# Designing a minibinder for a CSN8/PSMD8/EIF3K domain protein

How do you hold on to a surface that is acidic in one place, basic in another and oily in between? Charged groups already have water for company, so a binder must offer them well-placed partners while also covering the nonpolar side chains next door. That was the problem posed by a largely helical site on a CSN8/PSMD8/EIF3K domain-containing protein from Pentapetalae, possibly just one domain of the full protein.

The target sequence: MDFSRLTDAMASRSYDKIADICDQLMLQIASQGVAYQDEWPYAVHLLGHIYLNDLNSARFLWKSIPISIKESRPEMAAVWKIGQQLWTRNYAGVYDAIRGFNWSAEIQDFVTSFAGKYTKRMLDLLTCAYSTISIQDTALFLGMNEHDATSYQKRMIPGTHPTDPDEVVDWFRIGLYRNYKMVSRI

The starting design, a 90-residue minibinder: MTIDEMEDEFLSLTPSDSIEEIIEVFKKLVEHRKENPDKDFKPSPRTRRLMLINAISKVGLNPKEKGSSEKYSAEELIDYFKDLFDEDEI

This is the structural model for those sequences.
């Protein structure tokens, strides 16, 4: 089996391409009728789909892996634990899954890149929720409807958004918990 | 029956199962997708590609007929299963 495309993509840190490269290689090998499962890089393949937030593909791939391979490859199972936390929307558990395993050199940089991408995504979502809560808090504080509060907020200088995830959590604790609960009930 | 249950049924089949059974379970999974196109858990194009790969692996290891040495080619399987997905490219 020729893994040069995958090796090159990993060496160049082209992690956004890993899922497609792995899928295309797997299709090629399956089309040749070659047994491949014992040599297949499932950890890299799973993480490739997780990296794209394609959890349906990651889950289908995980379900397709023989139980004997699942039981014999703890790093592969550790990668799926990341996907499982995402699937169940346990967003804090994603960090626990990343920190809870001593990754091999092959996987470490990939997981680190995913963690950075995931943290940026979470910060963007919290920034949006904070903005929404701020509009609702403005309406409640000033005793006006949200329509009027929206007009008033356009004249306000936006507050400084934290870049540290722990600081963002503290903002939620201080005074926006009530409005955040309304937004997060979805 | 949920999409997850249909996936589990399909994935439980092995090359030792009959080609007809493997194809029939695969058709059920595809038909469920057509009946529920807007569901959140609807397979993505990449998920459909992984399903095709799995189907090819199961069926391509079987003879075309019991007792035959002739097997389906990859091209035959790709063409057959593409029609079930309404896919132009895999």
């Amino acid at each position: 089996m020729d893994f040069s495309r995958l090796t090159d993509a990993m060496a160049s840190r082209s992690y956004d391409k890993i899922a497609d490269i792995c899928d295309q290689l797997m299709l090629q090998i399956a089309s040749q009728g070659v047994a491949y499962q014992d040599e297949w890089p499932y950890a890299v393949h799973l993480l490739g789909h997780i990296y794209l937030n394609d959890l349906n593909s990651a889950r289908f791939l995980w379900k397709s892996i023989p139980i004997s391979i699942k039981e014999s490859r703890p790093e592969m199972a550790a990668v799926w634990k990341i996907g499982q936390q995402l699937w169940t929307r346990n967003y804090a558990g994603v960090y626990d899954a990343i920190r809870g395993f001593n990754w091999s050199a092959e996987i470490q940089d990939f997981v680190t890149s995913f963690a950075g991408k995931y943290t940026k995504r979470m910060l963007d979502l919290l920034t949006c929720a904070y903005s929404t809560i701020s509009i609702q808090d403005t309406a409640l504080f000033l005793g006006m409807n949200e329509h009027d509060a929206t007009s008033y907020q356009k004249r306000m200088i936006p507050g400084t958004h934290p870049t540290d995830p722990d600081e963002v959590v503290d903002w939620f604790r201080i005074g926006l918990y009530r409005n955040y609960k309304m937004v997060s009930r979805i | 029956m949920t999409i997850d249950e249909m996936e589990d049924e399909f994935l439980s089949l092995t090359p030792s199962d009959s080609i007809e059974e493997i194809i029939e379970v695969f058709k059920k999974l595809v038909e469920h997708r057509k009946e529920n196109p807007d569901k959140d858990f609807k397979p993505s194009p990449r998920t459909r590609r992984l399903m095709l790969i799995n189907a090819i692996s199961k069926v391509g290891l079987n003879p075309k007929e019991k007792g035959s040495s002739e097997k389906y080619s990859a091209e035959e399987l790709i063409d057959y299963f593409k029609d079930l997905f309404d896919e132009d490219e895999i």

Every structure and every shift in binding described here came from computation, not from experiment.

In the starting model, the binder's helix 1 presented D4, E7 and D8 to the target's basic pair, R59 and K63, with binder L11 lying against target F60. Helix 3 ran across the rest of the site. Its R46 and R49 faced the target's acidic D20 and D23, its T47 hydrogen-bonded to target S57, and its L50, M51, I53 and I56 covered a stretch from target F60 to A30. Each variant was made from the current lead, initially this design, and compared with it.

## E7D

Shortening E7 in the binder's helix 1 to aspartate was predicted to be harmful. The glutamate had rested against target F60 and formed a salt bridge with K63, whereas the aspartate found no lasting partner. The helix also sat differently: binder D4 and D8 lost salt bridges, L11 left F60, and P15 moved onto target F60, K63 and S64. Since the charge was unchanged, the missing methylene probably cost the side chain its reach.

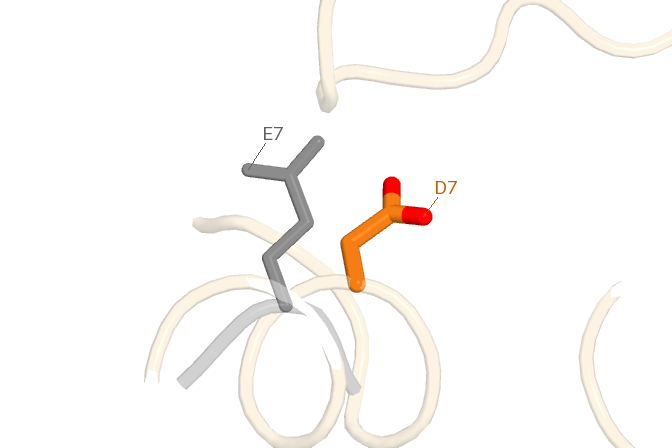
E7D, with the old binder laid onto the new pose and no target residue near enough to draw; close-ups show the old side chain in gray, the new one in orange and any target residues in blue. Here and below, any dashes link polar atoms that lie close in one sampled model; a bond that most other predictions lack is treated as absent in the text.

## L61T

L61T, in the binder's helix 3, gave a poorer predicted binder. Leucine had only grazed target G33, and threonine made no persistent contact, although binder N54 now met target F60. Such small changes did not explain the result well. Perhaps the helix suffered from a more polar, beta-branched residue.

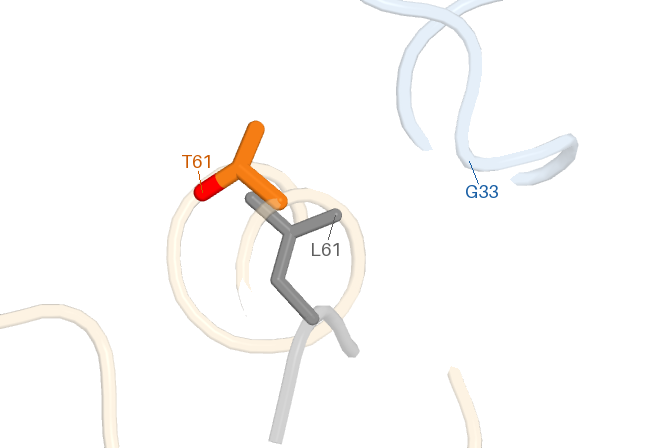
L61T beside target G33.

## T47V

Replacing T47 in helix 3 with valine was predicted to be very harmful. The threonine had leaned on target F60 and hydrogen-bonded with S57, through both side-chain and backbone atoms. With valine, the binder could no longer be placed reliably on the target. Valine has nearly the same shape but carries a methyl in place of the hydroxyl, which suggested that this hydroxyl helped fix helix 3 in position.

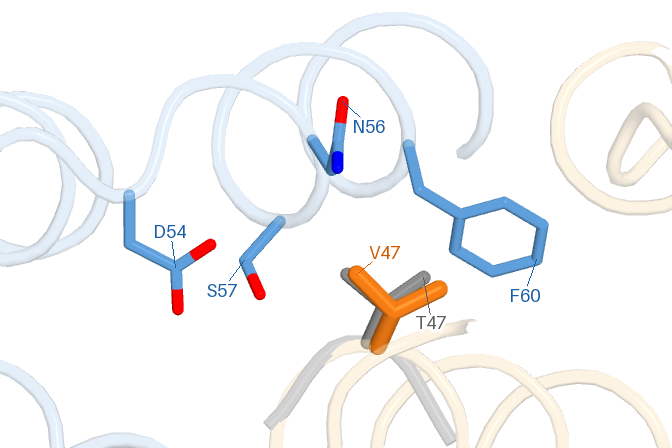
T47V with target D54, N56, S57 and F60.

## I56D

The I56D variant was a much poorer predicted binder. Farther along helix 3, the isoleucine had covered target A30, and with aspartate no trustworthy complex emerged. An alanine methyl offers a carboxylate nothing in return for the water it must shed, so the loss of a nonpolar contact was a likely cause.

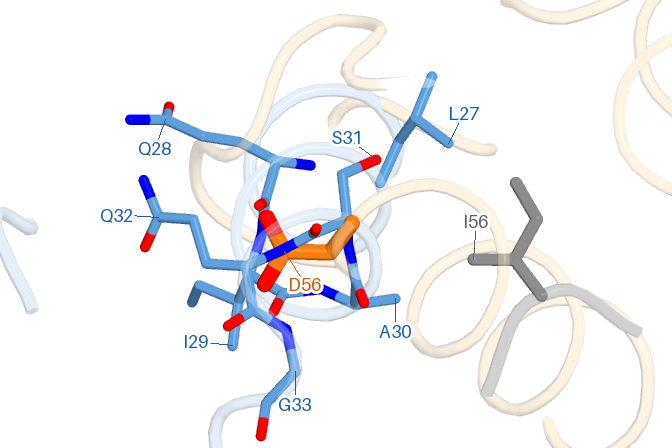
I56D, laid onto the earlier design's pose, with target L27 through G33.

## E7K

Reversing the charge at binder position 7 with E7K was predicted to be harmful. Lysine kept neither the glutamate's contact with target F60 nor its bridge to K63. Helix 1 shifted again, with D4 and D8 losing salt bridges, L11 trading target F60 for N56, and P15 settling against F60 and K63. Lysine had ample length, but its positive charge presumably suited this basic patch badly.

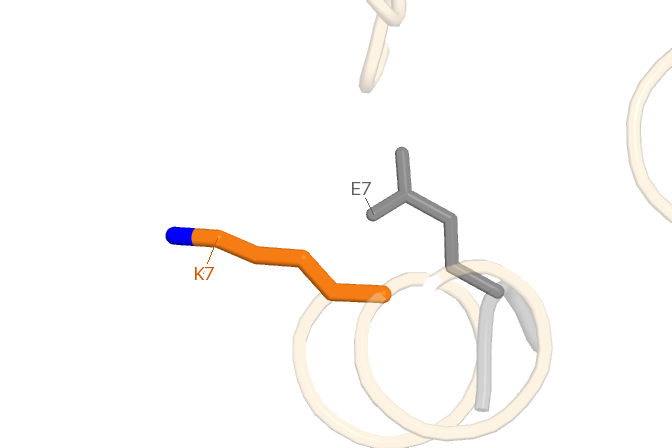
E7K, with the old binder laid onto the new pose and no target residue within drawing range.

## I56N

Asparagine in place of binder I56 was predicted to do great harm. Where isoleucine had sat against target A30, this variant left the whole binding arrangement uncertain. Asparagine is neutral, so charge alone could not account for the aspartate result. Both side chains are smaller and more polar than the one they replaced.

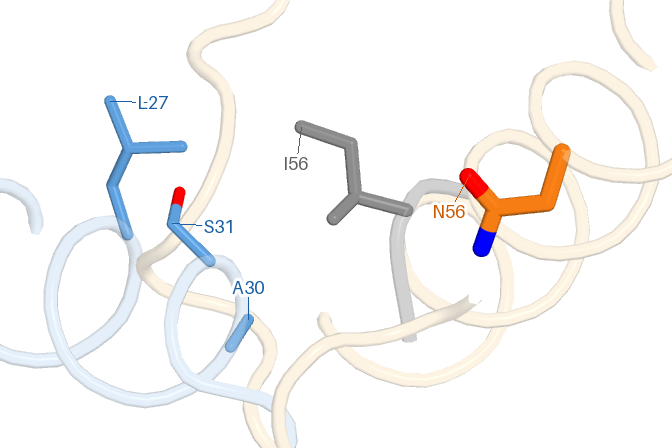
I56N, laid onto the earlier design's pose, with target L27, A30 and S31.

## D4Q

D4Q, near the start of helix 1, produced a far poorer predicted binder. The aspartate had bridged to target R59 and K63, and the glutamine held on to neither. The damage spread: binder E7 lost F60 and K63, D8 lost K63, and P15 moved against the target. An acid at position 4 appeared to help keep the whole helix aligned with the basic patch.

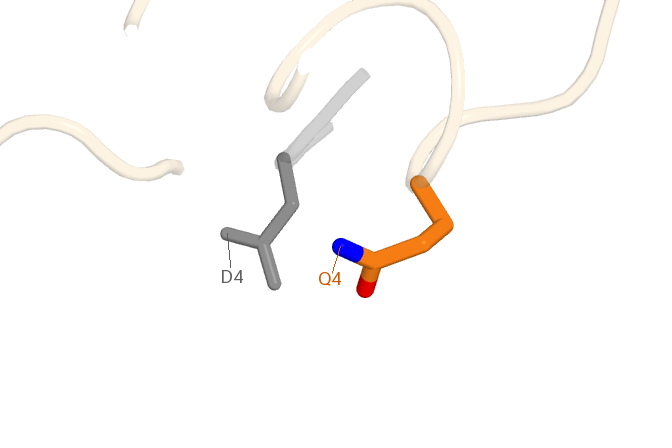
D4Q, with the old binder laid onto the new pose and no target residue close enough to show.

## F41Y

Adding a hydroxyl to the binder's loop residue F41, by F41Y, was predicted to be harmless but brought no gain. Phenylalanine had just brushed target N56, while tyrosine lay against both N56 and W87. The position evidently had room for either ring, yet more contact did not mean stronger predicted binding. The starting design remained the current lead.

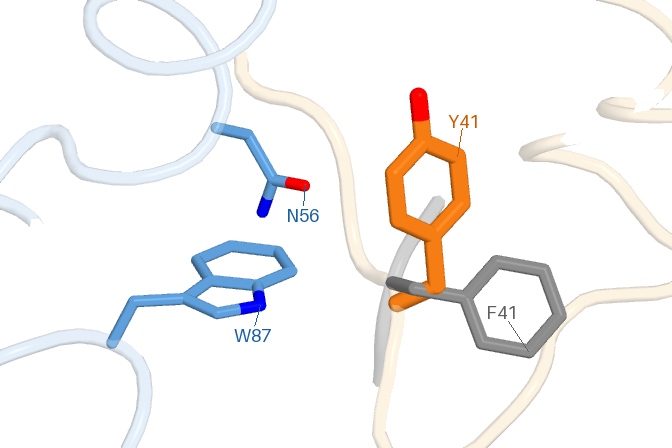
F41Y with target N56 and W87.

## D4E

Lengthening binder D4 to glutamate was predicted to be harmful. The new side chain lay along target R59, but the aspartate's salt bridges to R59 and K63 were both gone. In this setting, the extra methylene seemed to carry the carboxylate out of position, so that keeping the charge was not enough.

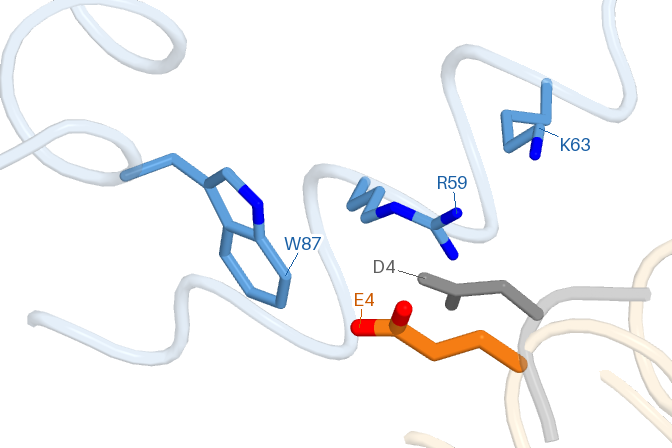
D4E with target R59, K63 and W87.

## E7Q

With E7Q, the design became a much poorer predicted binder. Glutamine matches glutamate in length, yet it lost both the F60 contact and the K63 bridge on the target, and a new contact between binder N54 and F60 did not compensate. Taken together, the position 7 variants pointed to a need for both negative charge and reach. The contacts did not explain why glutamine fared worse than lysine.

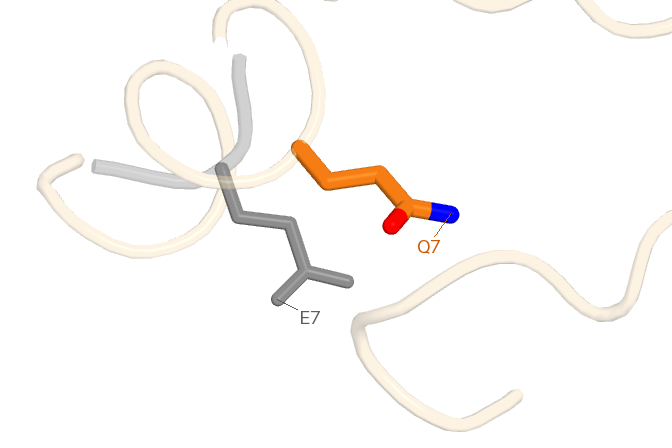
E7Q, with the old binder laid onto the new pose and no target residue near enough to appear.

## D8Q

The predicted harm from D8Q, also in helix 1, was large. The aspartate had paired with target K63, whereas glutamine had no consistent partner, and binder N54 again met target F60. Although K63 had other binder acids around it, this one was apparently no spare.

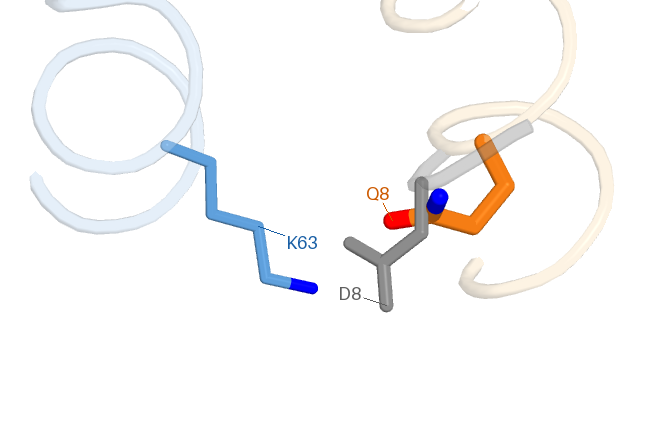
D8Q beside target K63.

## I56A

Trimming binder I56 to alanine gave a far poorer predicted binder. The firm contact with target A30 dwindled to a faint one, while binder L50, N54 and L61 picked up target H49, F60 and A35, respectively. Alanine is nonpolar and comfortable in a helix, so avoiding polarity was not sufficient. What all the replacements at position 56 lacked was isoleucine's hydrophobic bulk, the likeliest reason for their poor showing.

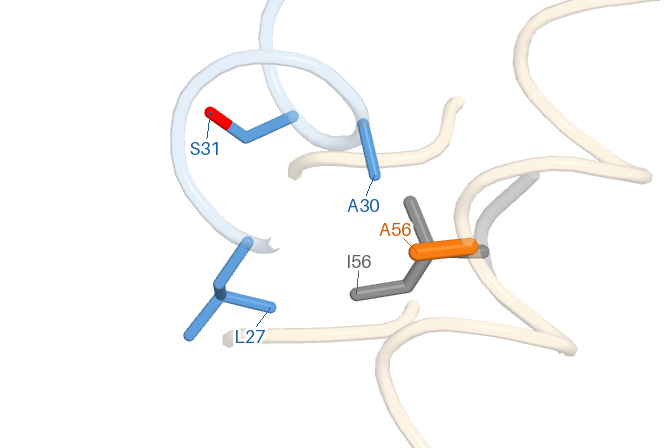
I56A with target L27, A30 and S31.

## N54H

N54H, in helix 3, was predicted to be very harmful. Asparagine had only skimmed target S64, and histidine instead rested against F60. That apparent gain left the outcome unexplained. The ring may have crowded a spot where binder L50 and M51 already met F60.

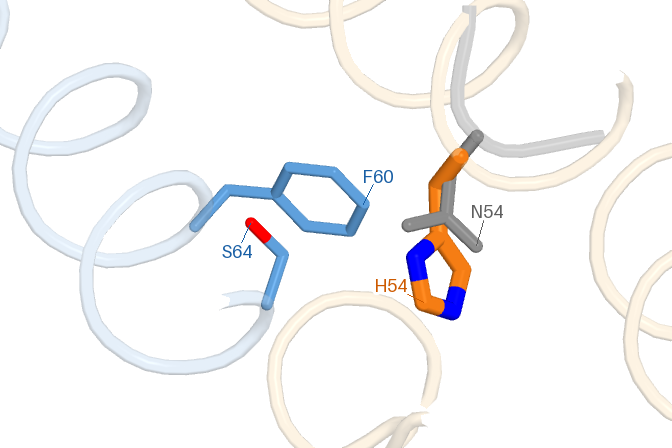
N54H with target F60 and S64.

## R33H

Exchanging R33 in the binder's helix 2 for histidine was predicted to be helpful, and this variant became the current lead. Neither residue made a sustained contact with the target. Elsewhere, however, binder E7 gained a salt bridge to target R59, and binder F41 settled against target L55 and W87. The effect was presumably indirect, perhaps through how the binder's helices and loop fitted together, or through less positive charge opposing the target's basic patch.

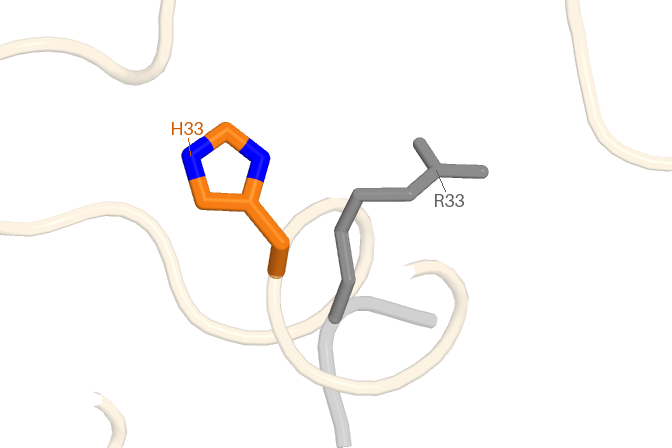
R33H, with no target residue close enough to be drawn.

## S44A

On the new lead, S44A was predicted to be harmless, leaving binding about where it had been. This serine, in the loop before helix 3, had hydrogen-bonded to target D54, while alanine only came lightly against D54 and S57. Unlike the hydroxyl of binder T47, this one seemed dispensable, possibly because water could take its place. The edit was not kept.

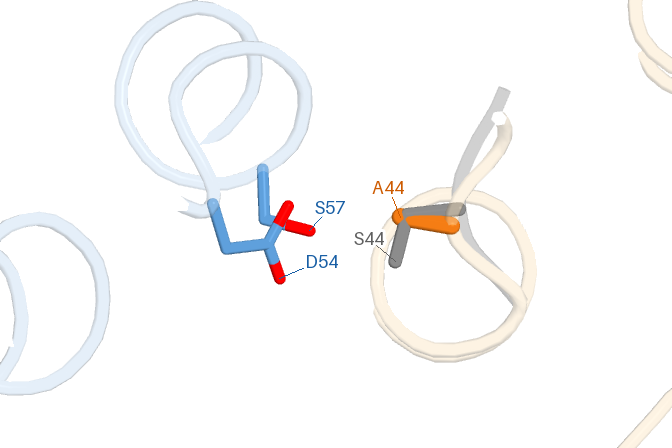
S44A with target D54 and S57.

## D4E revisited

Made alongside R33H, D4E gave a better predicted binder and took over as the current lead. Here the aspartate had formed salt bridges with target R59 and K63, plus a backbone hydrogen bond with K63. Glutamate gave up K63, but it lay along R59 and this time kept the salt bridge to it. Binder I90 also regained target L27, while binder A74 left target S31.

The same edit had been predicted to be harmful in the starting design, and the two backgrounds differed only at position 33. A reasonable inference was that R33H had adjusted the geometry enough for the longer acid to pair with R59.

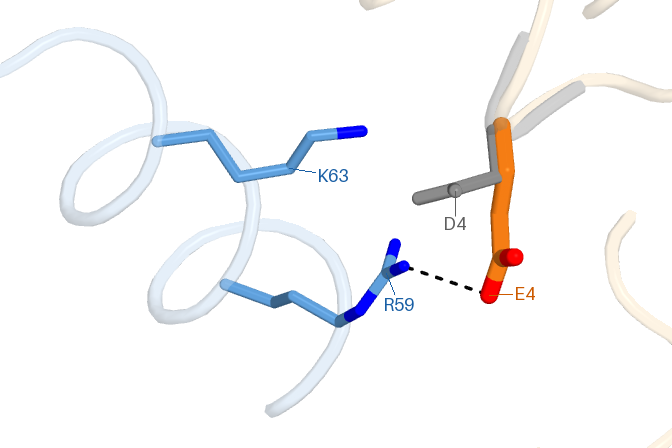
D4E with target R59 and K63.

## The resulting design

The best design overall carried R33H and D4E. It was a far better predicted binder than the starting design, and its interface was modelled with confidence.

Its sequence: MTIEEMEDEFLSLTPSDSIEEIIEVFKKLVEHHKENPDKDFKPSPRTRRLMLINAISKVGLNPKEKGSSEKYSAEELIDYFKDLFDEDEI

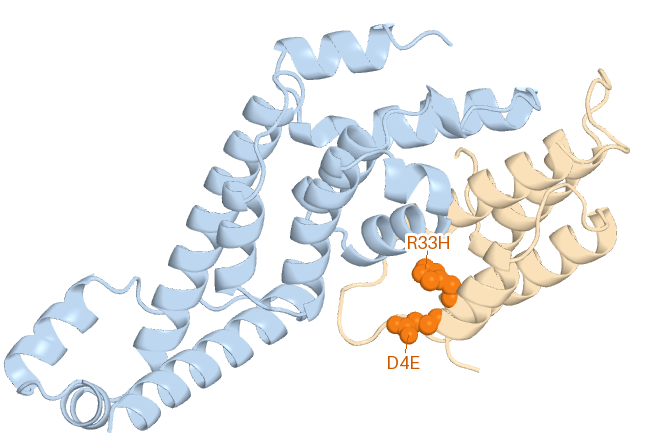
The whole final complex, with the target in pale blue, the binder in pale orange and the side chains that differ from the start as orange spheres.

## What this target wanted from a binder

Facing target R59 and K63, the predictions favored acids at binder positions 4, 7 and 8, and strongly disfavored glutamine at each. Length mattered too. Position 7 did best with glutamate, while position 4 preferred glutamate only once H33 was present, away from the interface.

On helix 3, the predictions favored threonine's hydroxyl at position 47 for target S57, and a bulky hydrophobic side chain at position 56 for target A30. They also favored keeping L61 over threonine and N54 over histidine. Positions 41 and 44 were more forgiving, accepting tyrosine and alanine, respectively.

The rest of the modelled interface was never edited, so its importance remained an inference. Binder R46 and R49 supplied positive charge to the target's D20 and D23 patch, F10, L11, L50 and M51 surrounded target F60, and I53 and I90 covered target L27. Overall, the predictions favored matching charge, reach and bulk to each part of the site, and argued against neutralizing the helix 1 acids, shrinking I56, removing the T47 hydroxyl or treating any added contact as a gain.